An arginine on an exposed strand, able both to pair with acids and to support packing along its long side chain, marks the site considered here on the crossover junction endodeoxyribonuclease RuvC of Acinetobacter baumannii. The target sequence is: MPLIIGIDPGSRLTGYGIIEKDGSKLRFVDAGTIRTETQEMPERLKRIFAGVERIVKFHGPTEAAVEQVFMAQNPDSALKLGQARGAAIAALVNLDLQVAEYTARQIKQSVVGYGAADKEQVQMMVMRLLNLTIKPQADAADALAAAICHAHASGSMSKLTVLNALGGMARGRSRSSSRRR

The 94-residue minibinder starts as: PSEDELEQRKEARELMADADIGFAIGLQQVPPKEAALNTIFELENNAPYFSPKMQKLTDEAVAAVKASDDPEEIKQIFKDFMTALKAQFAKDIQ

Predicted starting complex, target first:
Amino acid sequence: MPLIIGIDPGSRLTGYGIIEKDGSKLRFVDAGTIRTETQEMPERLKRIFAGVERIVKFHGPTEAAVEQVFMAQNPDSALKLGQARGAAIAALVNLDLQVAEYTARQIKQSVVGYGAADKEQVQMMVMRLLNLTIKPQADAADALAAAICHAHASGSMSKLTVLNALGGMARGRSRSSSRRR
Amino acid sequence: PSEDELEQRKEARELMADADIGFAIGLQQVPPKEAALNTIFELENNAPYFSPKMQKLTDEAVAAVKASDDPEEIKQIFKDFMTALKAQFAKDIQ
């Protein structure tokens, strides 16, 4: 049962969410933030990198999902977000996690059912899908959404990959998220 | 104290207040042991610094939570830990 970490990078707060995938079921493990709002950019990057490493070591996820940055109209904000994102991804890769990237539209489509969903709709669906009774902090909720998106996508890709490799063998012979050791 | 020190003290107070809230929320989402360990971890992960005495309190709380199988004991351990941590923080900034 793989643990998946989602990361929502930000120059002031970086959100994280941890879920467990058990077949088609998703289980909440943890969510929180890495706080960087009181430091200059170099120190923020150090705290993001170290914080992500500590979270990975603490929970032991093997797969990661990060929102893909799209071109923004504010160049300074885009650069700072890109730097924060880079620090988070570097920490994940340094610990040998497989990192998948998803656009905001992909995450929204996966979690809510359409790509133009607003943040509140995403947050409410995160709560529903994970059986949460209290809304997580916004950045943590966005991170959970990325993790959910990955859980949905990785299941589909694993099934399709196995079917293609077997060259049309009977459905279900090698398909199972739990068959792997 | 410097401006940087005053900001760090404010941040630490906010983190400790957030930990109490986070534990209460965590109790509604995961078992008490996980809620306590997750909350203590987030507090440590975001602290601008902990004095050696604050870190010792934290390490002892983690060990005590891990050693307990009683949900009510775990809740009491966390409560006592936060009380002790806040008191030690107040001493450290004297």

All structures and binding outcomes here come from prediction rather than measurement. Initially, binder helix 1 meets that arginine, target R35, through L15 and D18, while helix 2 lies against the same strand and the target helix bearing R54, I55 and F58. Each trial modifies the best design so far, called the reference, and is compared with it.

With V30K+N45H, predicted binding gets far worse. In the reference, binder loop residue V30 rests against target F28, and N45 in helix 2 hydrogen-bonds to target R54. The variant cannot be placed reliably, so the responsibility of each substitution remains unknown.

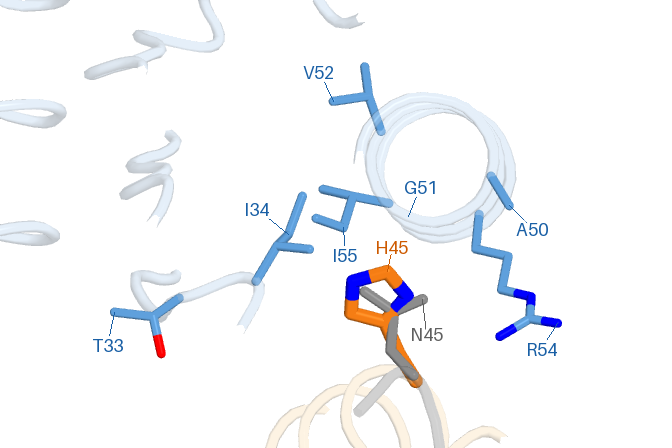
N45H is shown near target I34, G51, R54 and I55, with the old side chain gray, the new one orange and target residues blue. Only one of the repeated predictions is pictured each time, with dashes for its possible hydrogen bonds; the discussion ignores those that don't recur across predictions.

If F41P+E42Q is introduced, the target is expected to find the binder a far looser partner. Both positions lie in helix 2, where F41 covers target R54, I55 and F58, and E42 hydrogen-bonds to the backbone of target T33. No dependable complex emerges. Proline plausibly distorts the helix while removing the aromatic ring, although its effect is not isolated.

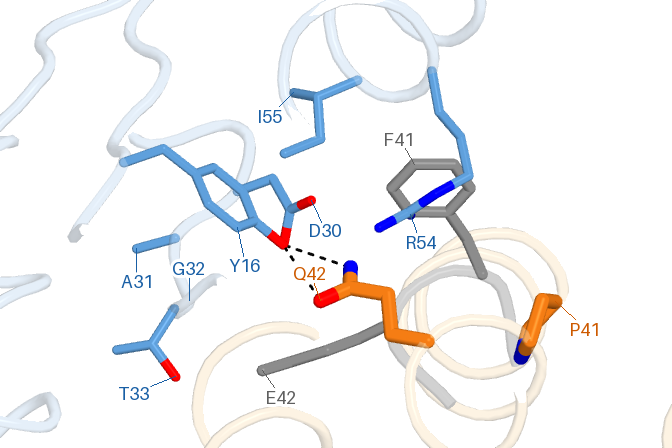
F41P+E42Q is shown beside target G32, T33, R54 and I55.

Modelled binding after Q29V+N38M deteriorates sharply. Binder Q29 in helix 1 normally touches target F28 and L132, while N38 in helix 2 hydrogen-bonds to the backbone of target V29. Valine has less reach and methionine lacks the amide, which may explain the result, but the variant's placement is too uncertain to tell.

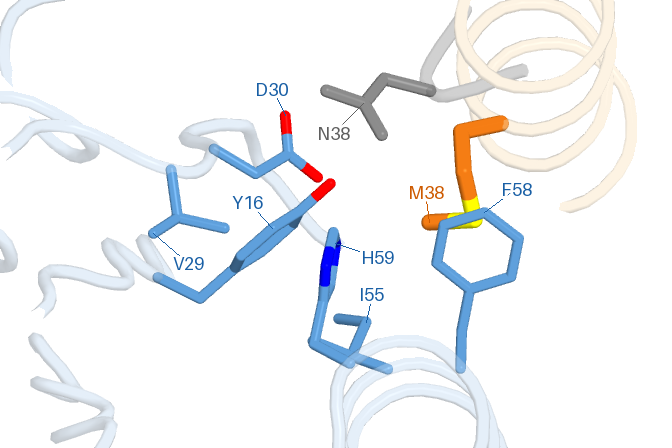
N38M is shown among target V29, D30, F58 and H59.

Following F41V+A47W, both in helix 2, computed binding is reduced. V41 keeps phenylalanine's neighbours, target R54, I55 and F58, but probably covers them less fully. W47 only grazes target R47, where alanine had no stable contact, and the salt bridge from binder E11 to that arginine disappears. Either substitution could contribute.

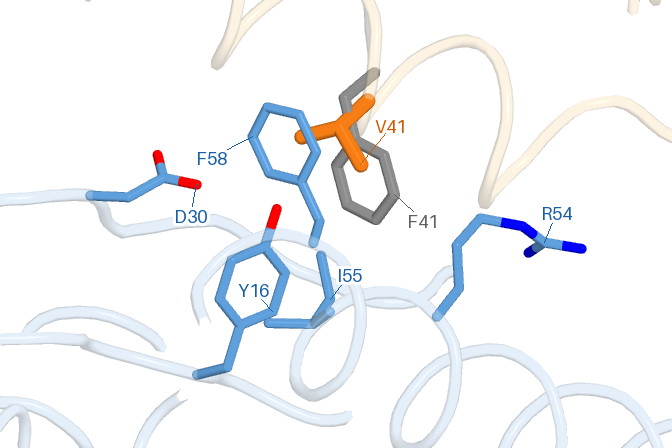
F41V is shown against target R54, I55 and F58.

E11V in helix 1 is expected to lower affinity. In this reference, the glutamate hydrogen-bonds to target T38 and pairs with target R47, whereas valine merely brushes target R35. The salt bridge from binder D18 to R35 is also lost. An acid seems useful at position 11 while it has these polar partners.

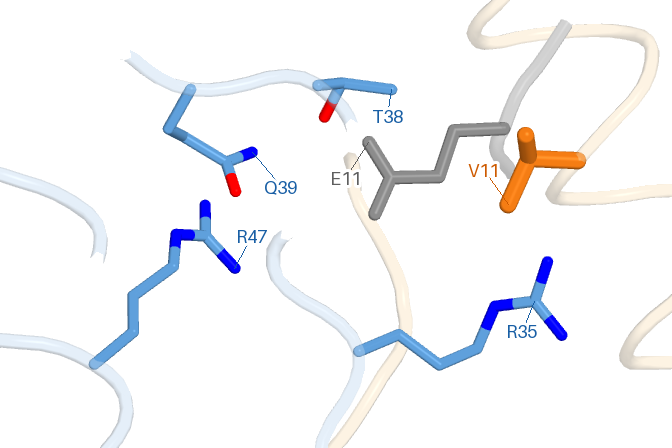
E11V is shown with target R35, T38 and R47.

E42H+N46Y appears, in the prediction, probably detrimental to binding. In helix 2, H42 trades a hydrogen bond to the target T33 backbone for bonds to target Y16 and D30. Y46 retains asparagine's bond to the T33 backbone but not to that of target R35. Binder E11 and D18 lose their salt bridges, suggesting that the bulkier rings shift the fit.

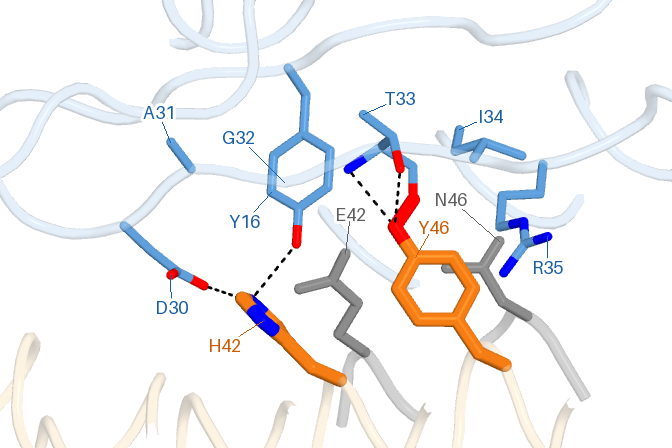
E42H+N46Y is shown near target Y16, D30, T33 and R35.

When it comes to I21R, predicted binding gets far better, and the variant becomes the reference. Isoleucine at this helix 1 position has no persistent contact, whereas arginine reaches target loop residue P136. Elsewhere, binder E7 and E14 gain salt bridges to target R12 and R35, respectively, although binder E11 parts from target R47. The new arginine forms no salt bridge itself, so its length may be what reseats the helix.

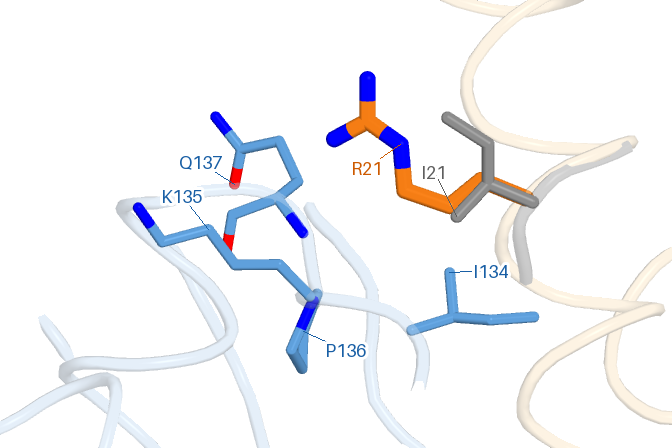
I21R is shown near target I134, K135 and P136, with the old binder laid onto the new pose.

If D4T+R21M is built into helix 1, the binder is expected to remain a comparable partner, and the reference is retained. T4 lightly touches target Q39, where aspartate had no regular partner. M21 exchanges packing on target P136 for a glancing contact with target I134. Unless T4 compensates, a long, flexible side chain seems sufficient at position 21 without a positive charge.

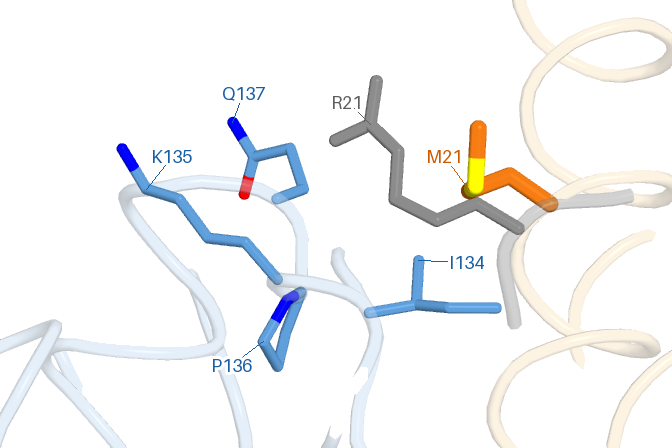
R21M is shown beside target I134, K135 and P136.

Computed binding after R21T+Q28E deteriorates. In helix 1, the short threonine loses target P136 and only skims target I134 and K135. E28 still hydrogen-bonds to target T133, but lacks glutamine's bond to its backbone and packing on I134. Reduced reach and the loss of an amide donor are both plausible causes.

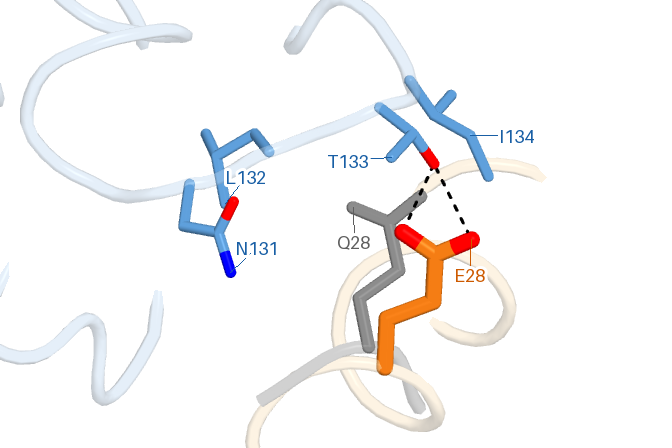
Q28E is shown with target L132, T133 and I134.

Following E11V+R21L, predicted binding is greatly reduced. V11 stays against target E37 but gives up the salt bridge that glutamate now makes with target R12. L21 finds no lasting contact to replace target P136, and nearby binder I25 separates from target F28, L132 and P136. This suggests that helix 1 loosens around position 21, though neither substitution is tested alone on this reference.

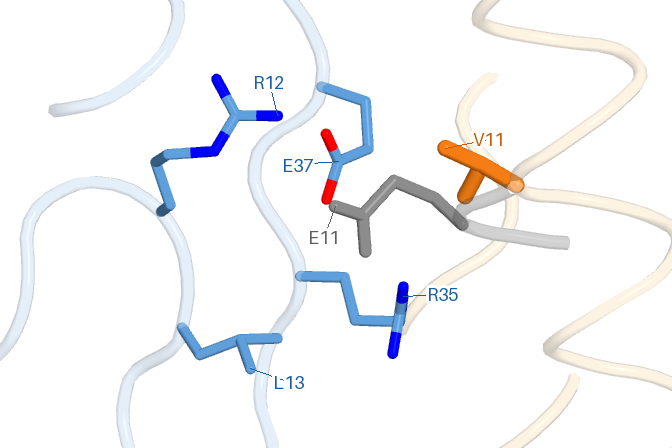
E11V is shown near target R12, R35 and E37.

A12E+N45D is expected to lower affinity substantially. Position 12 in helix 1 has no consistent target contact before or after. In helix 2, D45 turns a hydrogen bond with target R54 into a salt bridge, while binder E7 loses target R12 and binder L15 loses target R35. The local contacts do not explain so large a decline, although burying a charge near hydrophobic target residues may be costly.

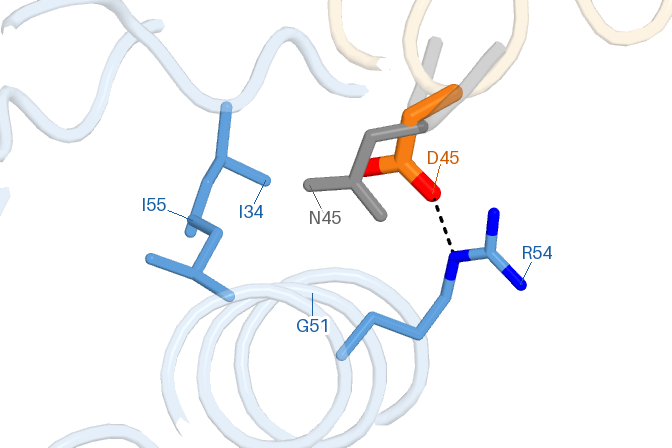
N45D is shown among target I34, G51, R54 and I55.

E7W+N46Y appears strongly detrimental to modelled binding. W7 in helix 1 spreads over the target loop from T36 to Q39 but forfeits the salt bridge to target R12. Y46 touches target E37 instead of hydrogen-bonding to the backbone of target T33 and R35. Added aromatic surface seems a poor replacement for these polar interactions.

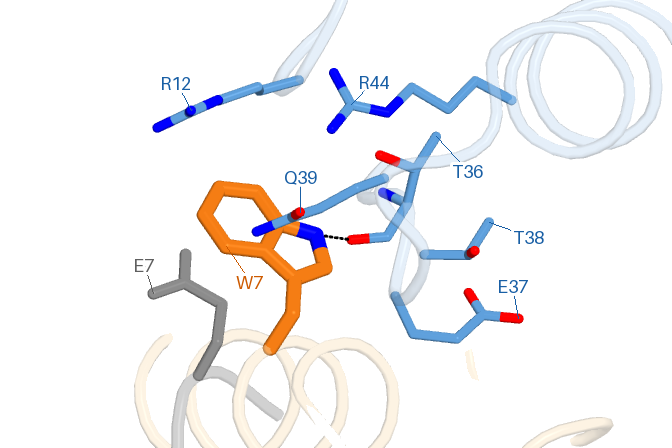
E7W is shown against target R12, T36, E37, T38 and Q39.

With E11V+E34K, predicted binding gets better, and both substitutions enter the reference. V11 loses the salt bridge to target R12, but packs against target R35 and E37 and removes a negative charge beside the latter. K34 in helix 2 remains peripheral, brushing target H59 as well as V29. Valine's earlier setbacks arose when E11 had different partners or when R21L accompanied it, so relief of repulsion may help here, though K34 could also be responsible.

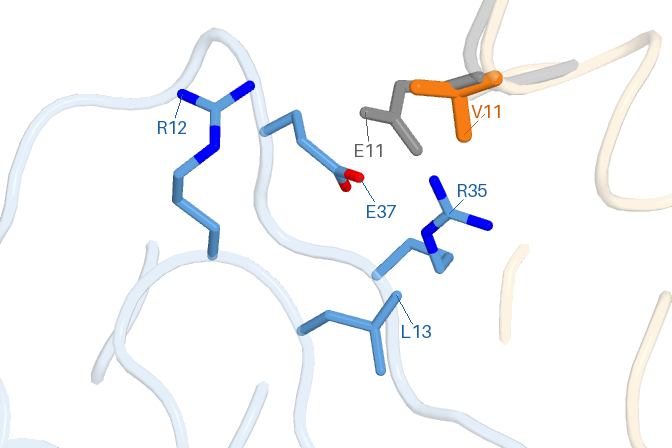
E11V is shown with target R12, L13, R35 and E37.

If Q29F+Y49R is introduced, the target is predicted to find a much looser partner. F29 in helix 1 still lies against target F28 and L132 but cannot keep glutamine's hydrogen bond to the target N131 backbone. In helix 2, Y49 hydrogen-bonds to the backbone of target R35, T36 and E37, whereas R49 makes no sustained contact. Both losses of backbone recognition may matter.

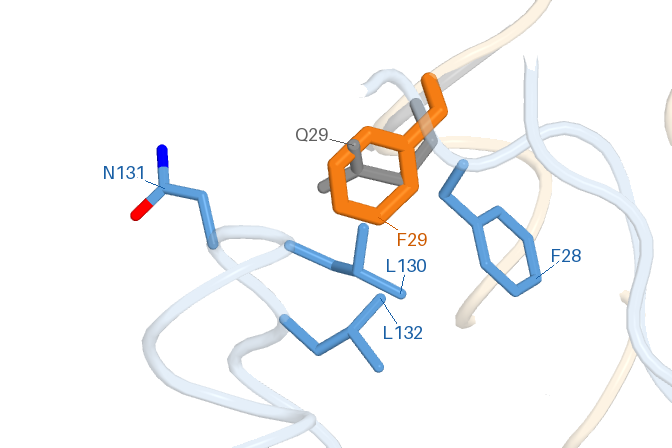
Q29F is shown beside target F28, N131 and L132.

Computed binding after E44Q+N45L improves slightly, and both helix 2 substitutions are kept. Q44 just reaches target R54, where glutamate had no stable contact. L45 exchanges the hydrogen bond to R54 for packing among target Y16, I34, G51, R54 and I55. A largely hydrophobic pocket would fit this result and the poor showing of variants carrying histidine or aspartate here, although none isolates position 45.

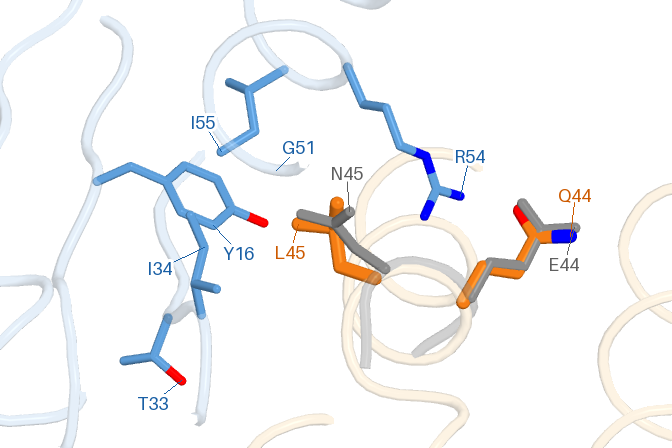
E44Q+N45L is shown among target Y16, I34, G51, R54 and I55.

The best design overall carries E11V+I21R+E34K+E44Q+N45L and is predicted to bind far better than the start, with a confidently modelled interface. Its sequence is: PSEDELEQRKVARELMADADRGFAIGLQQVPPKKAALNTIFELQLNAPYFSPKMQKLTDEAVAAVKASDDPEEIKQIFKDFMTALKAQFAKDIQ

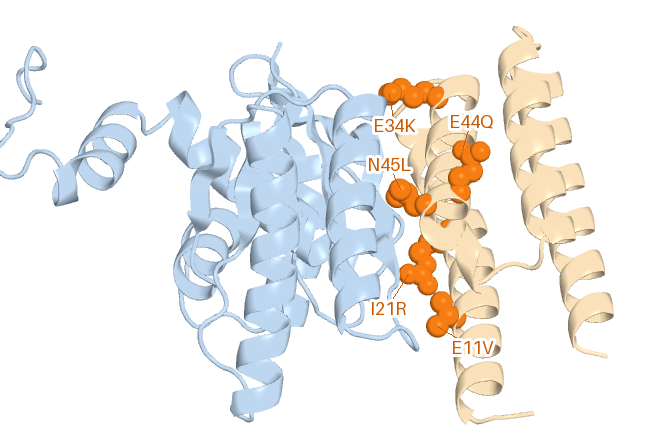
The final complex is shown with the target pale blue, the binder pale orange and side chains that differ from the start as orange spheres.

On binder helix 1, the predictions favor a long, flexible side chain at position 21, facing target I134 and P136, with arginine the best supported. Beside it, I25 supplies hydrophobic packing, and glutamines 28 and 29 hydrogen-bond to the same target loop. Acids at positions 7 and 14 pair with target R12 and R35, while valine at 11 is favored only in the company of R21 and K34.

On helix 2, the predictions favor an aromatic ring at 41 and, more tentatively, leucine at 45 against the target helix, with binder N38, E42, N46 and Y49 hydrogen-bonding to the target backbone between V29 and E37. They disfavor proline at 41, short or branched residues at 21, an acid at 45, and bulky replacements that sacrifice backbone hydrogen bonds or salt bridges. Most of these preferences are inferred from paired substitutions.